# Designing an antibody against a Lysobacter sigma factor domain

The target is an RNA polymerase sigma factor 70 region 4 type 2 domain-containing protein from Lysobacter.

Target sequence (residues unprefixed): MDKERIWSEFVAALDSLPPTTRAVFLLHRLFDANFEDIERTTGVRMEACSRHLDVARRAMFDAAQRQSRASQDDSPQDPMR

Starting Fv (heavy chain H:, light chain L:, each numbered sequentially): VH: QVQLKQSDAELVKPGASVKISCKASGYDFTFGNMHWVKQKPEQGLDWIGYINPNSGGAKYNEKFKDKVTLTADKSSSTASMHLNSLTSEDSAVYFCKRTHQGTVYWGQGTTLTVSS VL: DILMTQSHKFMSTSVGDRVSITCKASQDVLFLVAWYQQKPGRSPKVLIYSAFIRHTGVPDRFTGSGSGTDFTLTISNVQSEDLTDYFCQQWDDPPQTFGVGTKLELK

Co-folded model of the target and the binder:
Amino acid sequence: MDKERIWSEFVAALDSLPPTTRAVFLLHRLFDANFEDIERTTGVRMEACSRHLDVARRAMFDAAQRQSRASQDDSPQDPMR
Amino acid sequence: QVQLKQSDAELVKPGASVKISCKASGYDFTFGNMHWVKQKPEQGLDWIGYINPNSGGAKYNEKFKDKVTLTADKSSSTASMHLNSLTSEDSAVYFCKRTHQGTVYWGQGTTLTVSS
Amino acid sequence: DILMTQSHKFMSTSVGDRVSITCKASQDVLFLVAWYQQKPGRSPKVLIYSAFIRHTGVPDRFTGSGSGTDFTLTISNVQSEDLTDYFCQQWDDPPQTFGVGTKLELK
């Protein structure tokens, strides 16, 4: 799988998330916002941020696993390459 | 343009304390975290921790939590790292760094030499 | 702590060659890896952020790939100024951790 397809799977997984969950993930992981920054800018409570990040991580991991199966002989192996 | 300017090199004696500063410009100092990293000669890099300049909240790598205190001054856009009870093991180059708009900026580094 | 392993401390190459530097995380870190170039006496310079996003101004010959646990920095058409140190860093979970580095040197 080439690099642009890996990026497309990443973007597709993000687009599949609820808007609030996607916003929390992008702010935290790509913009280095801590939970206080996220609450200040979005209104999402600090206590909820961890759950949003867990949901986002699972969705991206699941999307990567599905892509590996679809591009190979339906192997359930990790497509994180 | 994002700039992180660190304080000058320090030569100090064992047992002393030191403050290393990092003055930020070209962005909103209060959004996001300021990180600190230690690099010994020909060694890897160790993440020390971060401070949130808006709240003053800090998170520390366990191995540095008794050595380091991180602070930030919003009025001067300056983050500071205080190291106590210095030993020769603290001799290193210390960097501040941060993420801004999807990329990472590093200060120029501050060399600390602890010599008896 | 997440261990970041660069399997080669040194790699020999020639100007014009293609070289790939690898980094393996001890657990899944998604795409949350950066690659840095560091010249002696200088601060690290980011090349690649989020496993494959090239920082502004970094030449096209630098590419990043991988996700999960296995990451690669590829330098195509190696130039003489590329003969220096490269290291990876994960920022998924604190403490942030770095590979020990790979020195790229002239064959």

Every structure and binding effect here is computed, not measured.

## Light CDR2

Problem: L:Phe52 rests against the target's Ile6 and Trp7. What does adding a hydroxyl with L:F52Y do?

Solution: The change is predicted to be harmless, and the parent stays. Tyrosine keeps Ile6 but loses Trp7, while L:Asp28 gains contact with Phe61.

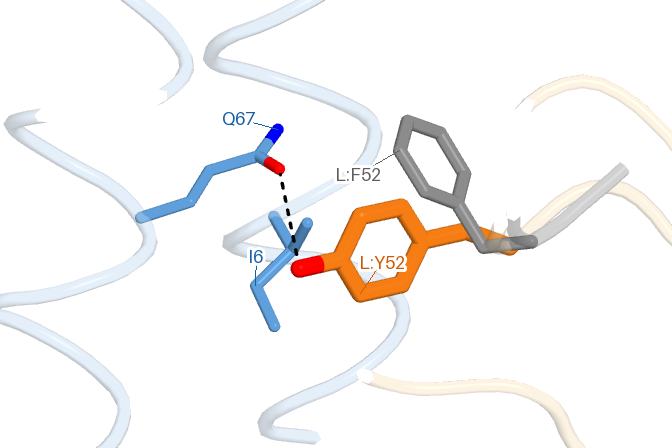
L:F52Y near Ile6 and Gln67, with the old binder overlaid on the new pose; close-ups show old side chains in gray, new ones in orange and target residues in blue. Throughout, dashed lines are the polar contacts of just the one model drawn; the text follows the consensus of the predictions, so the two can differ.

Problem: What if L:F52V removes that ring from Ile6 and Trp7 altogether?

Solution: Computed binding holds level, so the parent is kept. Valine only grazes Lys3 and Trp7, and hydrogen bonds appear elsewhere. The ring seems dispensable.

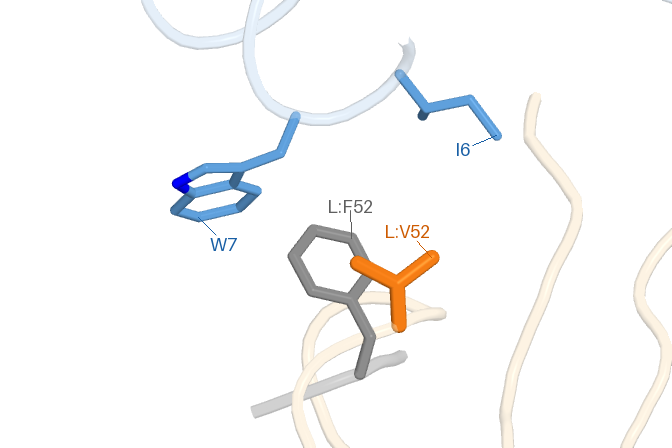
L:F52V beside Ile6 and Trp7.

## The heavy loops and light CDR1

Problem: H:His35 hydrogen-bonds to Asp32, H:Thr99 touches the target's Phe31, and L:Asp28 brushes Arg57 and Phe61. How do H:H35G, H:T99R and L:D28Y fare together?

Solution: The trio is expected to hurt and is dropped. No reliable pose emerges. Losing histidine's bond or crowding in arginine could be responsible, but neither is tested alone.

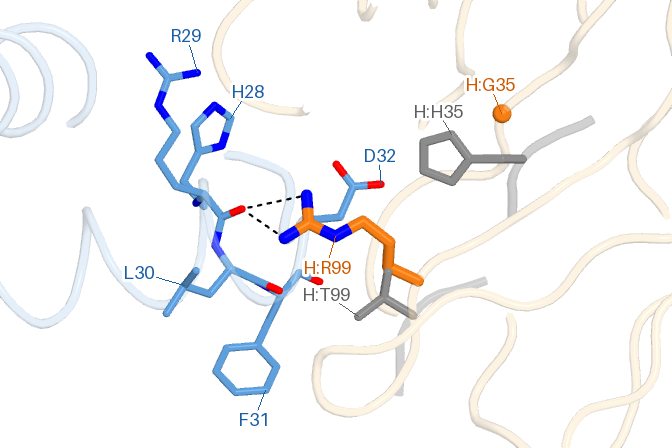
H:T99R and H:H35G near target residues His28 through Asp32.

Problem: H:Asn54 lies against Arg40. What does a negative charge, H:N54D, do there?

Solution: Computed binding goes up, and this becomes the parent. Aspartate forms a salt bridge with Arg40, the likely source of the gain. Elsewhere, L:Asp28 gains a backbone hydrogen bond to Arg57, while H:Asn52 loses its bond to Asp37 and L:Trp91 its packing against Arg29.

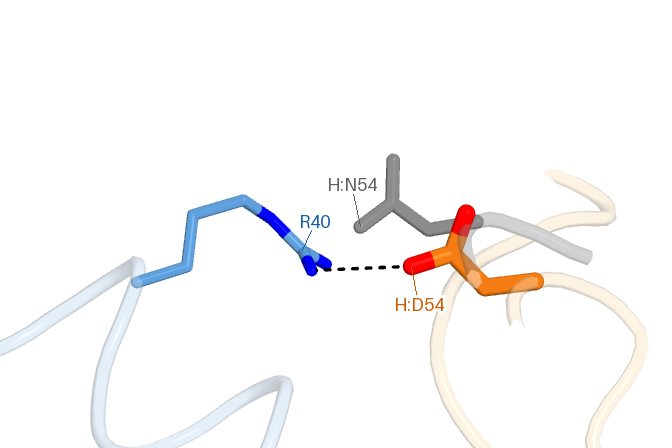
H:N54D beside Arg40.

Problem: L:Phe31 sits against Phe10, Phe25 and Met60. Can the smaller, polar side chain of L:F31N serve?

Solution: The change is predicted to be very harmful and is discarded. The model cannot place the binder with confidence. Asparagine probably covers this greasy patch poorly.

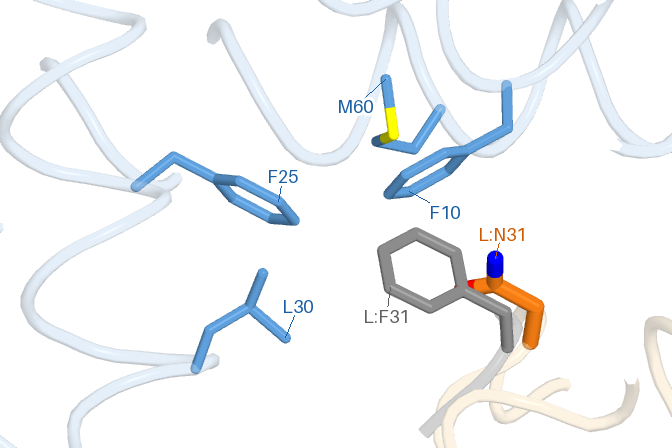
L:F31N near Phe10, Phe25, Leu30 and Met60, overlaid on the earlier design's pose.

Problem: H:Gly102 hardly reaches the target's Leu30. What happens when H:G102M gives it a side chain?

Solution: This is expected to help, and it joins H:Asp54 in the new parent. Methionine settles against the target's Leu30 and Phe31, probably burying hydrophobic surface that glycine left uncovered.

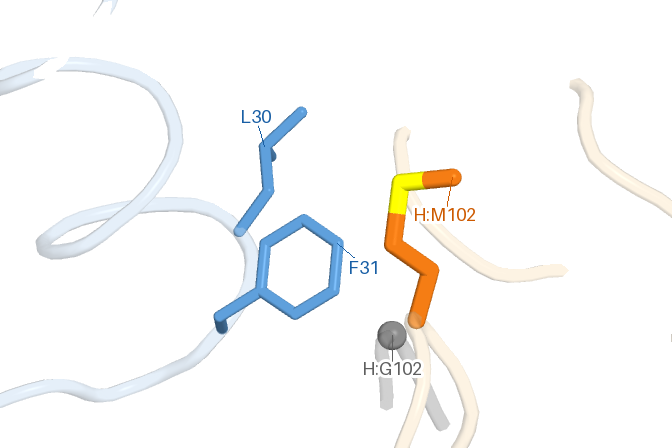
H:G102M beside the target's Leu30 and Phe31.

Problem: H:Asn33 hydrogen-bonds to Asp32 and Asn34, L:Leu30 touches Arg57 and Phe61, and L:Ile53 touches Trp7. What comes of H:N33D, L:L30D and L:I53L?

Solution: Computed binding goes down sharply, and the parent stands. There is no dependable pose to inspect. An aspartate facing Asp32 could be repelled, and another replaces a hydrophobic contact, but their effects cannot be separated.

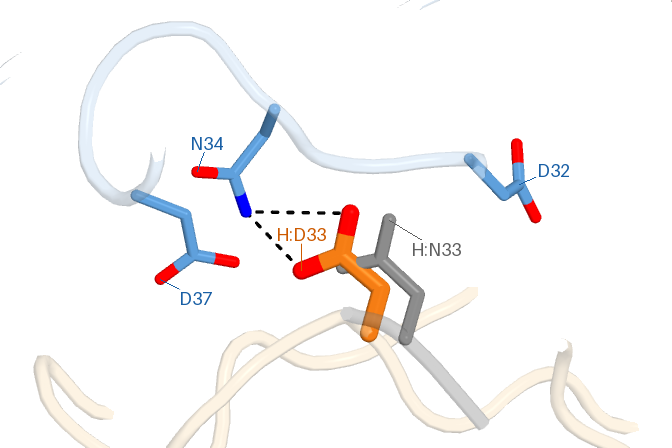
H:N33D near Asp32, Asn34 and Asp37.

## The aromatic residues and surrounding loops

Problem: H:Asp54 pairs with Arg40 but lies near the like-charged Asp37. L:Ile53 touches Trp7, and L:Trp91 hydrogen-bonds to the Arg29 backbone. What do H:D54N, L:I53L and L:W91L do together?

Solution: The set is predicted to be harmless, and the parent is unchanged. L:Leu53 keeps Trp7, while H:Asn54 and L:Leu91 only skim their partners. Relief from Asp37 and a new H:Thr30 backbone bond to Arg40 may offset the lost salt bridge.

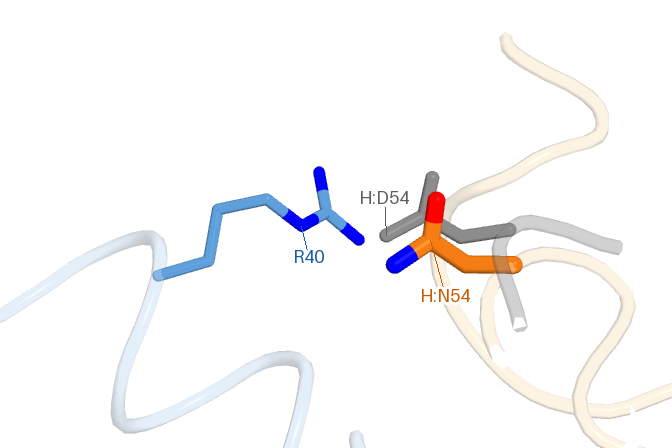
H:D54N beside Arg40.

Problem: H:Asn52 touches Asn34, and L:Phe31 touches Phe10 and Ala64. The framework residue L:Tyr49 lies against the target's Leu30 and bonds to its backbone. How do H:N52R, L:F31W and L:Y49D fare?

Solution: They are expected to hurt badly and are rejected. The binder's placement becomes uncertain. Two side chains grow and a charge replaces a ring beside leucine, so several causes are plausible.

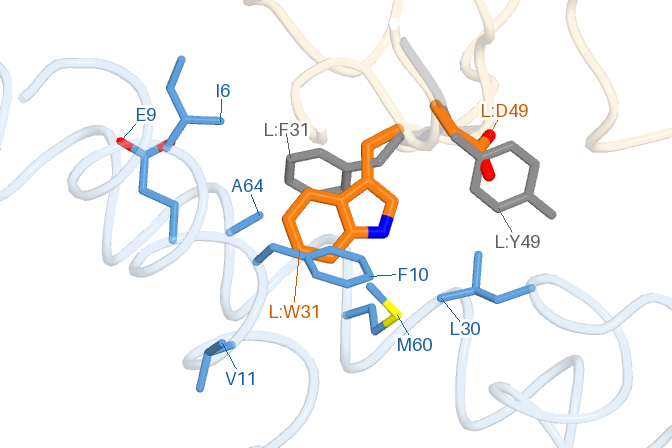
L:F31W and L:Y49D near the target's Phe10, Leu30, Met60 and Ala64, overlaid on the earlier design's pose.

Problem: H:Phe31 leans on Ala33 and Asp37. Can leucine stand in, through H:F31L?

Solution: Computed binding goes down steeply, so phenylalanine stays. No trustworthy pose is found. Since leucine is also hydrophobic, the ring's size or flat shape probably matters.

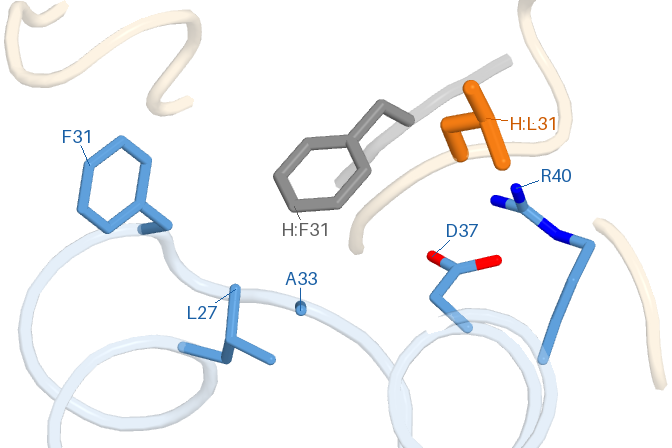
H:F31L among the target's Leu27, Phe31, Ala33, Asp37 and Arg40.

Problem: L:Trp91 hydrogen-bonds to the Arg29 backbone. What does L:W91L do alone?

Solution: It is predicted to be harmless, though it is not adopted. Leucine makes only glancing contact with Arg29, H:Asn52 gains a bond to Glu36, and L:Phe31 loses Ala64. The tryptophan's bond appears expendable.

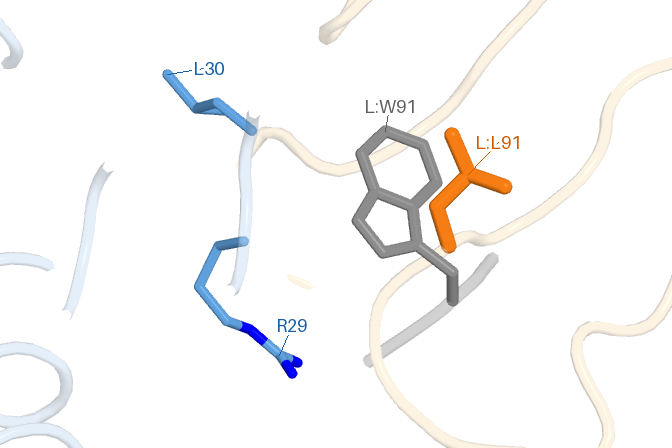
L:W91L beside the target's Arg29 and Leu30.

Problem: H:Ser55 grazes Glu36, H:Thr99 meets the target's Phe31 and Asp32, and L:Leu30 meets Arg57 and Phe61. What follows from enlarging all three with H:S55R, H:T99H and L:L30W?

Solution: The combination is predicted to be very harmful and is set aside. The model settles on no convincing pose. Crowding is possible, though no single change can be blamed.

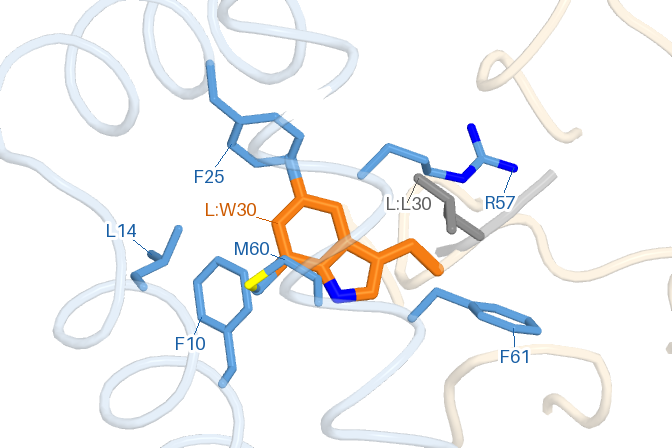
L:L30W near Phe25, Arg57, Met60 and Phe61.

Problem: H:Phe31 contacts Ala33 and Asp37, L:Leu30 contacts Arg57 and Phe61, and L:Phe31 contacts Phe10 and Ala64. What about H:F31P, L:L30F and L:F31Y?

Solution: Computed binding goes far down, and the parent remains. The pose is unreliable. Losing the heavy-chain ring could be enough, as it was with leucine, which leaves the light-chain changes unjudged.

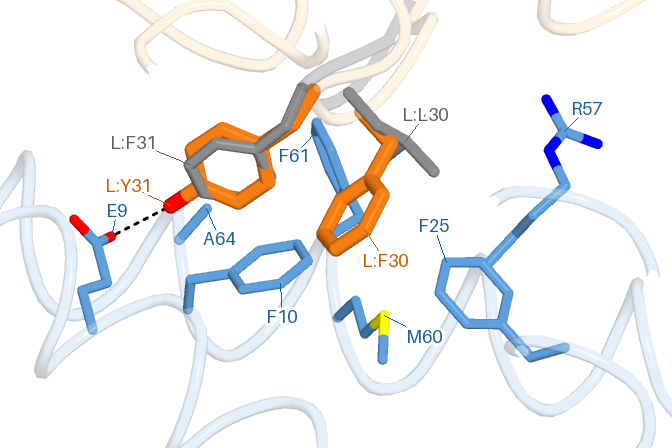
L:L30F and L:F31Y near Phe10, Phe25, Arg57, Met60 and Phe61.

Problem: H:Phe31 and L:Leu30 have those same partners, and L:Ile53 rests on Trp7. How does H:F31L fare alongside L:L30Y and L:I53T?

Solution: The set is expected to hurt greatly and is not kept. Again the binder has no clear placement. H:F31L did this alone, so we learn only that its companions do not rescue it.

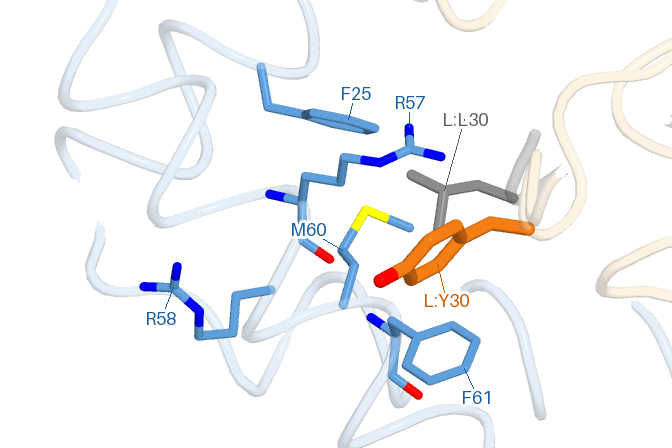
L:L30Y near Arg57, Met60 and Phe61, overlaid on the earlier design's pose.

## Heavy CDR2 and the loop around Asn34

Problem: H:Asn52 touches Asn34, H:Asp54 bridges to Arg40 near Asp37, and L:Ile53 touches Trp7. What do H:N52G, H:D54N and L:I53L produce?

Solution: Together they are predicted to be helpful, and all three enter the parent. H:Gly52 just brushes Asn34, H:Asn54 lies against Arg40, and L:Leu53 keeps Trp7. Heavy CDR1 gains contacts: H:Thr30 bonds to Arg40 through its backbone, H:Phe31 reaches Thr41, and H:Asn33 bonds backbone to backbone with Asp32.

The latter two changes appeared earlier in a neutral set. Glycine may therefore be letting the loops settle closer, although it is never tested alone.

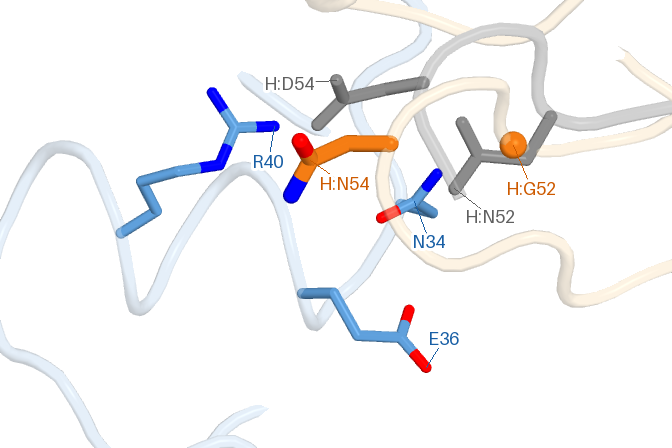
H:D54N and H:N52G near Asn34, Glu36 and Arg40.

Problem: H:Gly52 skims Asn34, H:Gln101 skims the target's Phe31, and L:Trp91 bonds to the Arg29 backbone. What happens with H:G52N, H:Q101S and L:W91Y?

Solution: Computed binding goes down by a large margin, and the parent is retained. H:Asn52 hydrogen-bonds to Asn34 and Glu36, H:Ser101 still skims Phe31, and L:Tyr91 makes a backbone bond to Arg29. However, H:Asn33 loses a hydrogen bond and its packing with Asp32. That contact may matter more than the new bonds, but no single change is shown to be responsible.

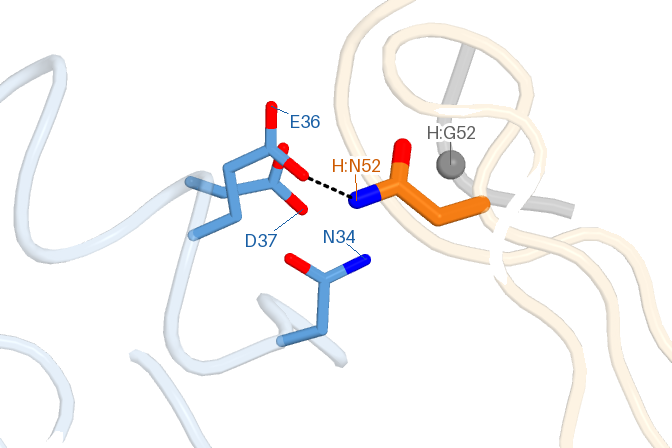
H:G52N near Asn34, Glu36 and Asp37.

## What the target wants

The best design carries H:N52G, H:G102M and L:I53L, with H:Asn54 back as it began. Its predicted binding is far better than the starting design's, and its modelled interface is moderately confident.

Its sequence is: VH: QVQLKQSDAELVKPGASVKISCKASGYDFTFGNMHWVKQKPEQGLDWIGYIGPNSGGAKYNEKFKDKVTLTADKSSSTASMHLNSLTSEDSAVYFCKRTHQMTVYWGQGTTLTVSS VL: DILMTQSHKFMSTSVGDRVSITCKASQDVLFLVAWYQQKPGRSPKVLIYSAFLRHTGVPDRFTGSGSGTDFTLTISNVQSEDLTDYFCQQWDDPPQTFGVGTKLELK

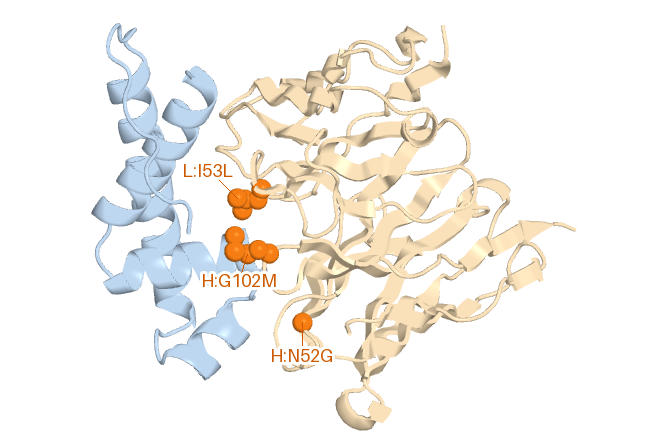
The whole final complex, with the target in pale blue, the binder in pale orange and side chains that differ from the start as orange spheres.

The predictions favor phenylalanine at two sites: H:Phe31 against Ala33, Asp37 and Thr41, and L:Phe31 against Phe10, Phe25 and Met60. They also favor a hydrophobic side chain, H:Met102, over the target's Leu30 and Phe31.

In the modelled polar contacts, H:Asn33 and H:His35 hydrogen-bond to Asp32, L:Asp92 pairs with Arg29 and Arg57, and L:Asp28 also pairs with Arg57. Aspartate at H:54 is expected to help in the starting context, but the best design combines asparagine there with H:Gly52. There is more freedom at L:52, which accepts tyrosine or valine, and at L:91, which accepts leucine.

The predictions argue most directly against leucine at H:31 and asparagine at L:31. Acid at H:33, larger residues at H:99, and aromatic or acidic replacements for L:Leu30 also look risky, though these appear only in combinations.